A site that mixes exposed hydrophobic side chains, strand backbone and charged helical surfaces poses a chemical problem: a binder must cover the nonpolar area while compensating any polar groups that it takes out of water. Here the site belongs to a VRR-NUC domain-containing protein from Moraxella, and the binder is a 91-residue minibinder. All structures and binding effects described are computed, so however plausible, they remain unmeasured predictions.

Target sequence: MKHQEDSEQMAIIKWAKWQKHGDGKLSDYLHHSPNGGKRHIATAKRFKAMGTLAGFPDLFLFIPKGGYHGLFVELKVKGGRTNDNQKTMIERLIKQGYMAVVCFGADDAIQAIKNYIGMGA

Starting binder sequence: MAKEILALIKAGKSLDEILALFKKDKGSFAKLLIEAMELLKKEKGSKESVADFVKKKESKEAMILNALFTRLAIESDDKEEKESYRKFLYQ

The predicted pose of the binder on its target:
Amino acid sequence: MKHQEDSEQMAIIKWAKWQKHGDGKLSDYLHHSPNGGKRHIATAKRFKAMGTLAGFPDLFLFIPKGGYHGLFVELKVKGGRTNDNQKTMIERLIKQGYMAVVCFGADDAIQAIKNYIGMGA
Amino acid sequence: MAKEILALIKAGKSLDEILALFKKDKGSFAKLLIEAMELLKKEKGSKESVADFVKKKESKEAMILNALFTRLAIESDDKEEKESYRKFLYQ
Repeated sequence: MKHQEDSEQMAIIKWAKWQKHGDGKLSDYLHHSPNGGKRHIATAKRFKAMGTLAGFPDLFLFIPKGGYHGLFVELKVKGGRTNDNQKTMIERLIKQGYMAVVCFGADDAIQAIKNYIGMGA
Repeated sequence: MAKEILALIKAGKSLDEILALFKKDKGSFAKLLIEAMELLKKEKGSKESVADFVKKKESKEAMILNALFTRLAIESDDKEEKESYRKFLYQ
């Protein structure tokens, strides 16, 4: 059971719900990809057949800033390592004009989101 | 030259624009990027290693420098250079 990573992710979403963006909240533009959860082998095979990509980042902020199409965040807890699938995906995203970062814990991710939003139009 | 890279980032120049200015010598550009990271680290008053500083994304400039270094790793033709750049990024 990986309560620590889930708790960090929930903290990011709670913070985002208090941040104004346009007529709504930042959380309206911050999507969690559920491909980081533990799955039964049969369910994992089905998701892969449906196009789920290994190493896809945990969070996607679909707000363009600073000439980037959006921000992807790969969330890690204490001492977490970035595997080859995750590195490949980050590289693809950056080449396609997205910002993509690895963050260690909720505070790191929140700071990265704040800095990304500060990149101007 | 490292100050110039930071100035271009702060002026909002794209990754492609910055890469085009320095692409002729990728080894020298890698050194300039590390120097720019050191300058930014000093500017922000950080006592961390340069690698740890840019990993924390403590400023938009650090995030952009990290992305520039990632683009350098993607575009490197030399296998040993590419692996050393990836090691710096993900150590």

Each design applies one or more edits to the running best, which is initially the starting binder.

Versus the running best, the Ser28Ala variant is predicted to be about an equally good binder. Position 28 lies in binder helix 3, where neither serine nor alanine makes lasting contact with the target. The edit is not carried forward.

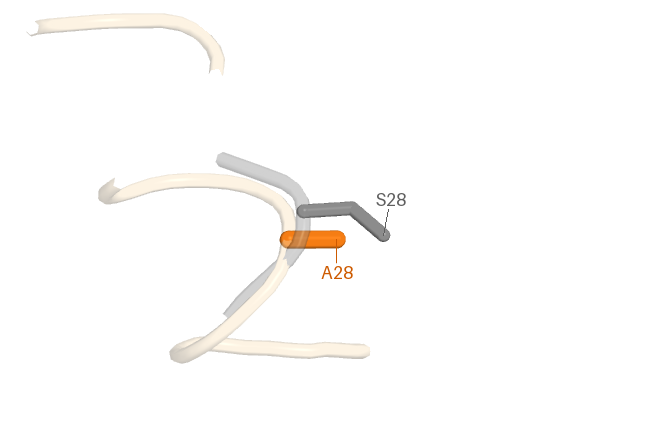
Ser28Ala is shown with the old side chain gray and the new one orange; target residues, blue in the close-ups, are too distant to appear here. These views use one predicted model apiece and draw its polar contacts as dashes; only those that persist from model to model count as bonds in the text.

After Arg86Gly, the binder is expected to bind far more loosely. Arg86, in binder helix 6, forms a salt bridge with target Glu91, whereas the glycine variant cannot be placed reliably on the target. Loss of the charge pair is a likely cause, and glycine may also destabilize the helix.

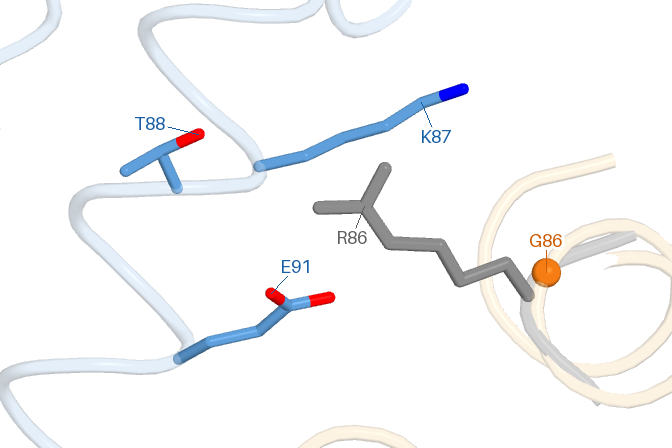
Arg86Gly is shown with target Lys87, Thr88 and Glu91.

The Lys57Glu/Ile64Val variant loses predicted affinity. At binder loop position 57, glutamate still lies against target Val101 and Ala112 but lacks lysine's hydrogen bond to the target Val102 backbone. In helix 5, Ile64 rests on target Met119, while the shorter valine only grazes target Tyr68, Met99 and Met119. Binder Met63 also shifts from target Ala112 to Tyr116. Either edit could account for the loss.

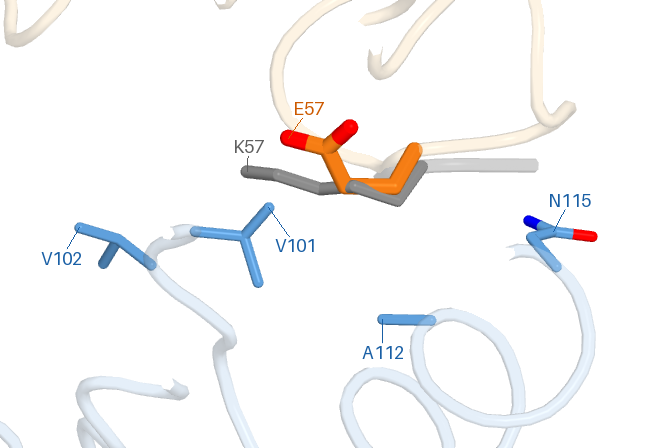
Lys57Glu is shown with target Val101, Val102, Ala112 and Asn115.

The main computed effect of Met63Phe is a much weaker interaction with the target. Met63, in binder helix 5, fits among target Met99, Ala112, Asn115 and Met119. With phenylalanine, no dependable binding arrangement emerges, which suggests that this space accepts a flexible chain more readily than a rigid ring.

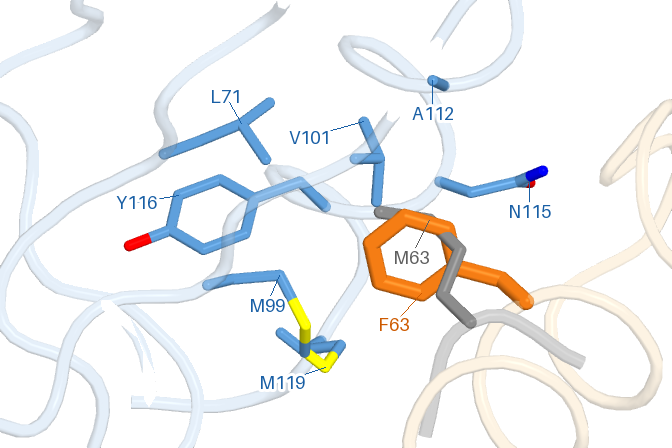
Met63Phe is shown with target Leu71, Met99, Val101, Ala112, Asn115, Tyr116 and Met119.

For Glu58Ile/Ile64Met, the prediction is a large impairment. Binder loop residue 58 only brushes target Gln111 and Asn115 in either form, and Met64 keeps the contact with target Met119 while adding Tyr68. These contacts do not explain the loss. The starting binder remains the running best.

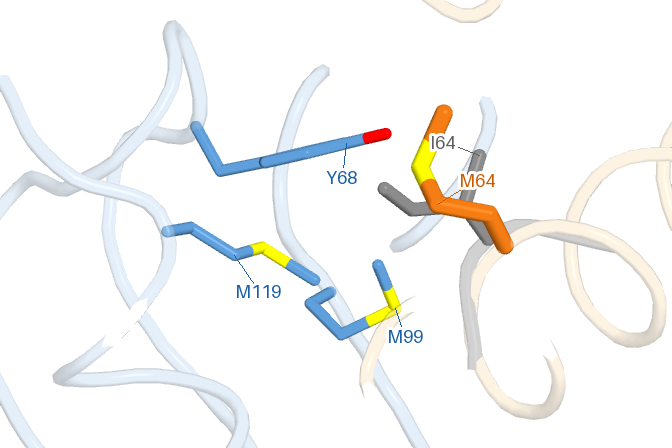
Ile64Met is shown with target Tyr68, Met99 and Met119.

When introduced into this binder, Ala67Asn improves predicted binding. Ala67, in helix 5, touches target Met99; asparagine instead lies against target Ile94 and hydrogen-bonds to the backbone of Ala100. Its amide plausibly helps by satisfying a polar group of the target strand amid hydrophobic side chains. Elsewhere, binder Lys57 gains a salt bridge with target Asp108, and binder Met63 leaves target Met119. This design becomes the running best.

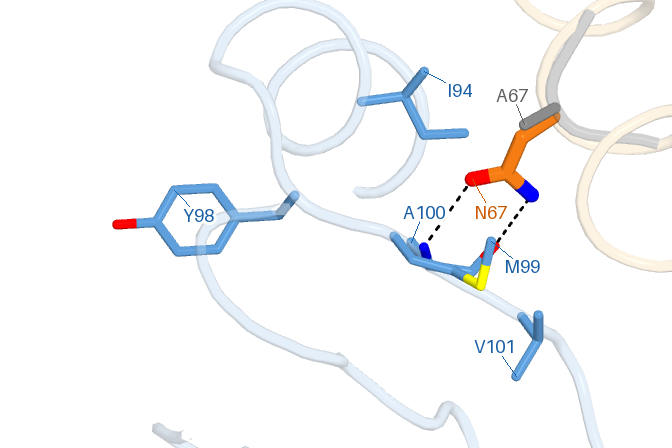
Ala67Asn is shown with target Ile94, Tyr98, Met99, Ala100 and Val101.

Versus the running best, the Lys57Gln variant is predicted to be the weaker binder. Lysine runs along target Val101, Cys103, Gln111 and Ala112, pairs with Asp108 and hydrogen-bonds to the Val102 backbone. Glutamine retains only the Val101 contact and the bond from its own backbone to target Asn115, probably because it is shorter and uncharged. Binder Asn67 also loses its bond to target Ala100.

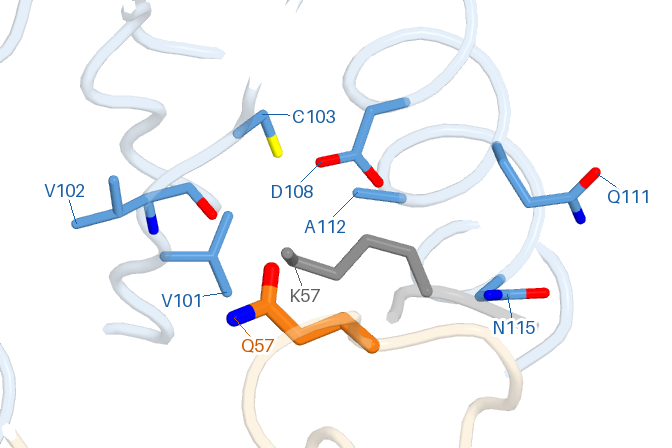
Lys57Gln is shown with target Val101, Val102, Cys103, Asp108, Gln111, Ala112 and Asn115.

After Lys57Gly, the binder is expected to bind more loosely. The loop backbone still hydrogen-bonds to target Asn115, but all of lysine's side-chain interactions disappear. The backbone bond alone appears insufficient to preserve this position's contribution.

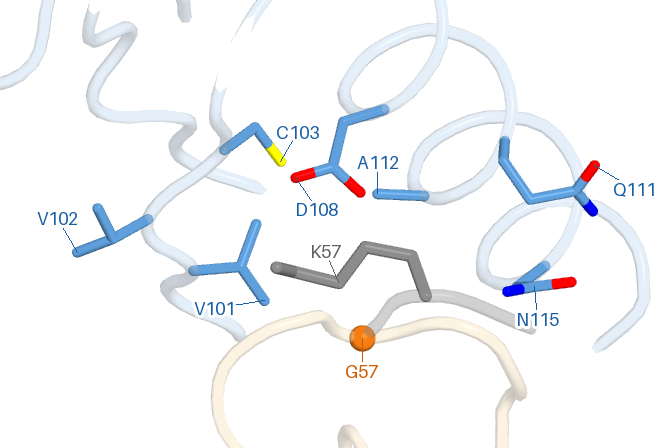
Lys57Gly is shown with target Val101, Val102, Cys103, Asp108, Gln111, Ala112 and Asn115.

The Arg86Phe variant loses a great deal of predicted affinity. Arginine lies along target Lys87 and pairs with Glu91, whereas phenylalanine finds no stable partner. Binder Ile74 also loses contact with target Lys95. An uncharged ring seems poorly suited to this polar stretch of target helix.

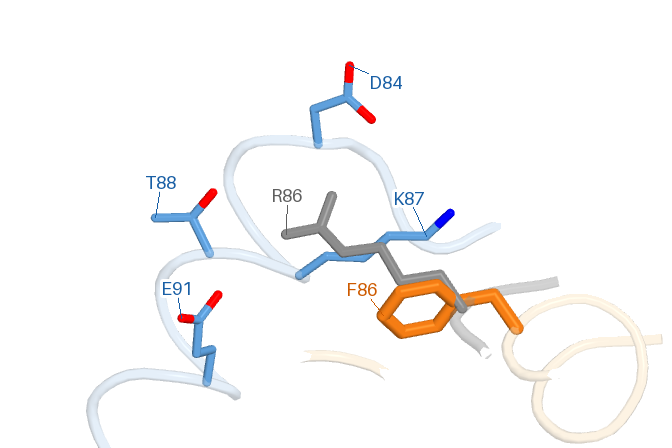
Arg86Phe is shown with target Asp84, Lys87, Thr88 and Glu91.

The key finding for Arg86Ile is that it greatly weakens the modelled interaction. Isoleucine keeps neither the contact with target Lys87 nor the Glu91 salt bridge, consistent with a need for reach and positive charge. Binder Tyr90 also parts from target Thr82, and binder Lys57 from target Cys103.

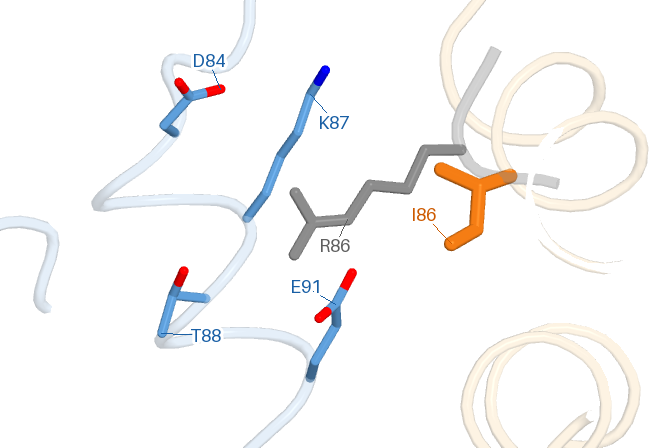
Arg86Ile is shown with target Asp84, Lys87, Thr88 and Glu91.

For Asn67Leu/Arg86Asn, the computed result is a large impairment. Leu67 makes nonpolar contact with target Tyr68, Ile94 and Met99, but its side chain cannot hydrogen-bond to Ala100. Asn86 scarcely reaches target Lys87 and Glu91, and binder Met63 loses target Met99. Both edits remove polar interactions; their shares cannot be separated, although the earlier replacements of Arg86 suggest that its loss could suffice.

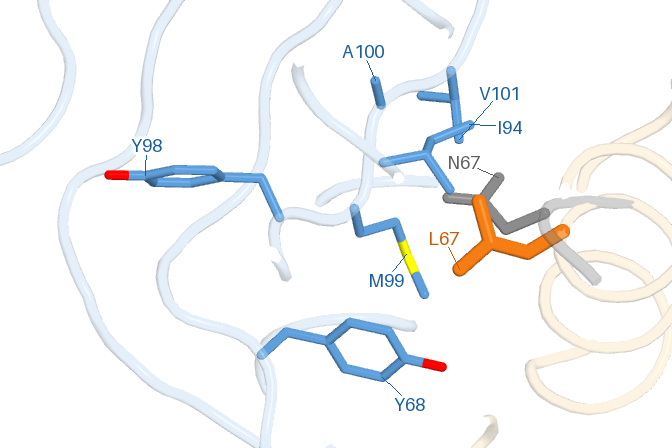
Asn67Leu is shown with target Tyr68, Ile94, Tyr98, Met99, Ala100 and Val101.

When introduced into the running best, Asn67Ser impairs predicted binding. Serine only skims target Ile94 and Met99, and the bond to the Ala100 backbone is gone. Polarity alone is apparently not enough, and the hydroxyl probably falls short of where the amide reaches.

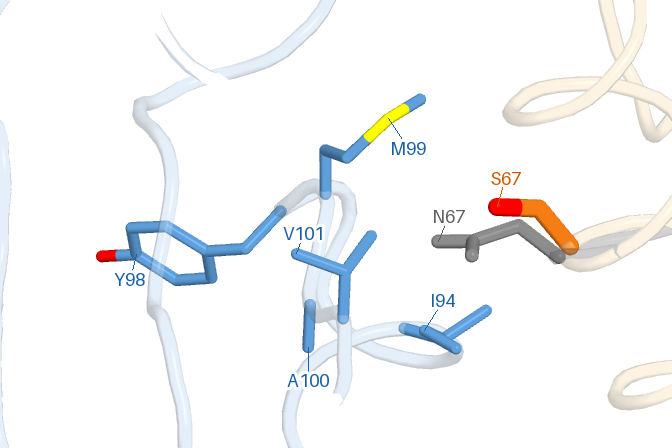
Asn67Ser is shown with target Ile94, Tyr98, Met99, Ala100 and Val101.

Versus the running best, the Lys57Tyr variant is predicted to be a far weaker binder. Tyrosine covers target Val101, Val102, Cys103 and Ala112 and preserves the hydrogen bonds to Val102 and Asn115, but loses the Asp108 salt bridge and the Gln111 contact. Glutamine and glycine also lack the charge yet cost less, so accommodating the bulky ring may carry an additional penalty.

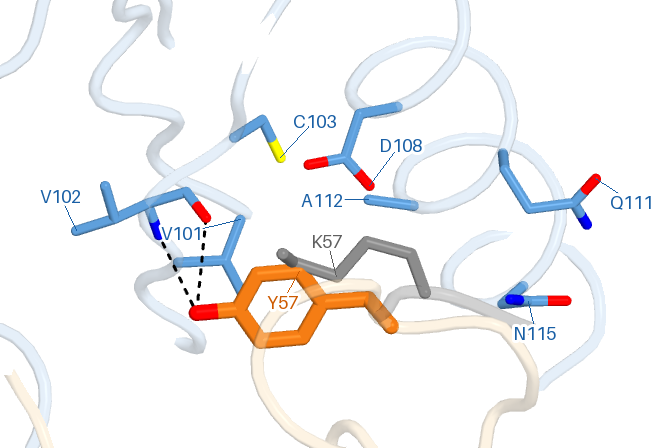
Lys57Tyr is shown with target Val101, Val102, Cys103, Asp108, Gln111, Ala112 and Asn115.

After Glu58Asn/Ile74Val, the binder is expected to bind more tightly. Loop residue 58 remains in marginal contact with target Asn115, and Val74, in helix 5, meets target Glu91 and Lys95 as isoleucine does. Binder Arg86 gains a hydrogen bond to target Thr88. The contacts at the edited positions do not explain the gain, and neither edit can be credited alone. Both join Asn67 in the running best.

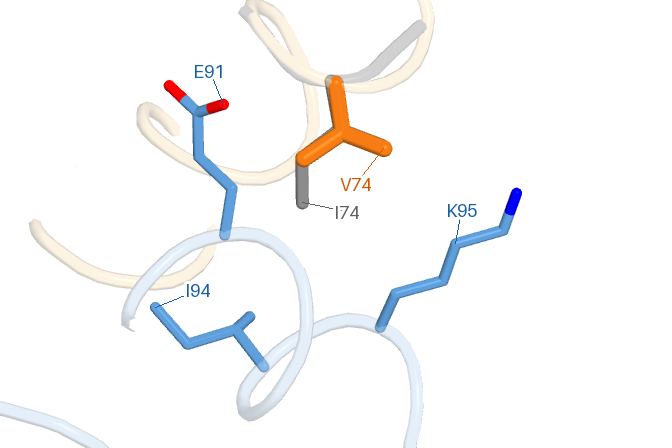
Ile74Val is shown with target Glu91, Ile94 and Lys95.

The Arg86Phe variant of this new running best loses much of its predicted affinity. The ring now touches target Glu91, but the salt bridge, the Thr88 hydrogen bond and the Lys87 contact are absent. Binder Thr70 also loses target Glu91, and binder Lys57 loses target Cys103. Touching the glutamate seems no substitute for pairing with its charge.

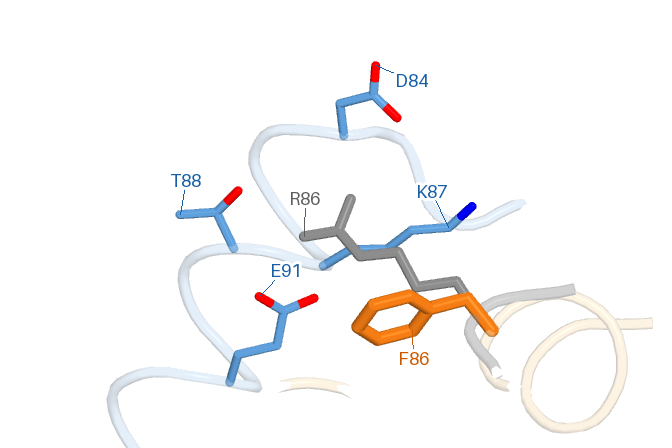
Arg86Phe is shown with target Asp84, Lys87, Thr88 and Glu91.

The main computed effect of Lys57Ile/Arg86Ser/Tyr90Leu is a greatly weakened interaction. Ile57 retains only target Val101, and Ser86 has no persistent partner. In helix 6, Leu90 meets target Val102 in place of tyrosine's partners Thr82 and Lys87. Binder Arg71 also loses target Ile94. Removing both basic side chains could explain the result, leaving the effect of Tyr90Leu unresolved.

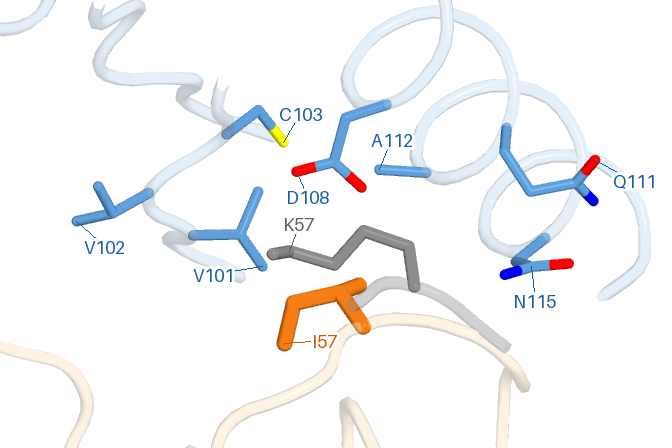
Lys57Ile is shown with target Val101, Val102, Cys103, Asp108, Gln111, Ala112 and Asn115.

For Met37Phe/Val50Leu/Lys60Gln, the prediction is an improvement. In helix 5, Gln60 keeps lysine's contacts with target Asn115 and Met119 and adds hydrogen bonds to the backbones of Asn115 and Gly118. Binder Arg86 gains a salt bridge with target Asp84, while binder Lys57 loses target Gln111. Positions 37 and 50, in helices 3 and 4, make no sustained target contact before or after, but could alter the binder's internal packing. The amide plausibly suits the end of the target helix, though its contribution is not isolated. All three edits are carried forward.

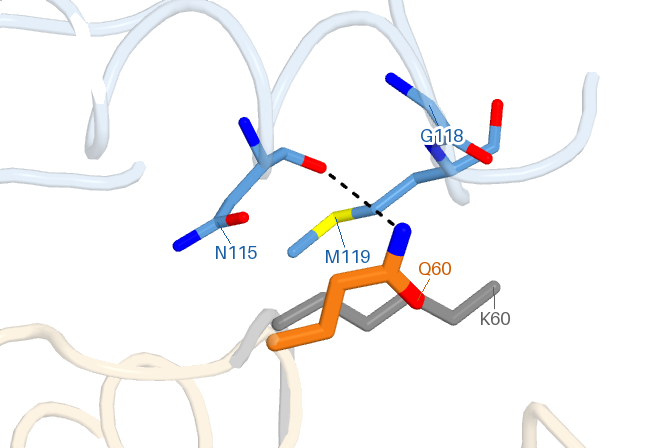
Lys60Gln is shown with target Asn115, Gly118 and Met119.

When introduced into this binder, Ala11Ser/Ala20Glu/Asn66Arg impairs predicted binding. Positions 11 and 20, in helices 1 and 2, stay out of regular contact with the target. In helix 5, Asn66 lightly touches target Ala100, whereas arginine settles on no partner, and binder Met63 loses target Val101. These small changes identify no clear cause, and the edits are not retained.

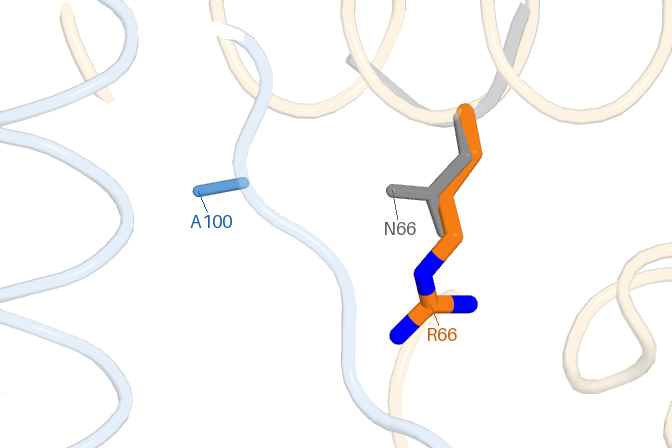
Asn66Arg is shown with target Ala100.

The best design overall carries Met37Phe/Val50Leu/Glu58Asn/Lys60Gln/Ala67Asn/Ile74Val. It is predicted to bind far better than the starting binder, and its interface is modelled with confidence.

Final binder sequence: MAKEILALIKAGKSLDEILALFKKDKGSFAKLLIEAFELLKKEKGSKESLADFVKKKNSQEAMILNNLFTRLAVESDDKEEKESYRKFLYQ

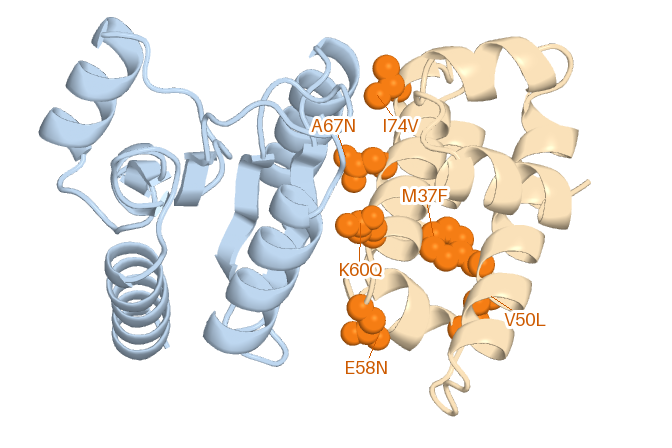
The final complex is shown with the target pale blue, the binder pale orange and the side chains that differ from the start as orange spheres.

Against this target, the predictions favor a helix laid across the hydrophobic patch, with basic residues on the neighboring loop and helix. The strongest case is for arginine at binder position 86, which in the final model pairs with target Asp84 and Glu91 and hydrogen-bonds to Thr88; every design replacing it fares far worse. Lysine is favored at binder position 57, where its slender chain lies on target Val101 and reaches the Val102 backbone. Its salt bridge with target Asp108 is absent from the final model and is a less certain feature.

Along binder helix 5, the predictions favor a flexible methionine at 63, among target Met99, Val101, Ala112 and Asn115, and an asparagine at 67 that reaches the target Ala100 backbone. Binder Gln60 and Val74 are supported only as members of combined edits. Other final contacts, none tested alone, join binder Leu15 to target Tyr68, binder Lys55 to target Phe104, binder Ile64 to target Met119, binder Thr70 and Arg71 to target Ile94, binder Lys82 to target Glu91, and binder Tyr90 to target Thr82 and Lys87. In the binder, the predictions disfavor aromatic rings at 57, 63 and 86, loss of positive charge at 57 or 86, and a side chain at 67 too short to bond to the target strand.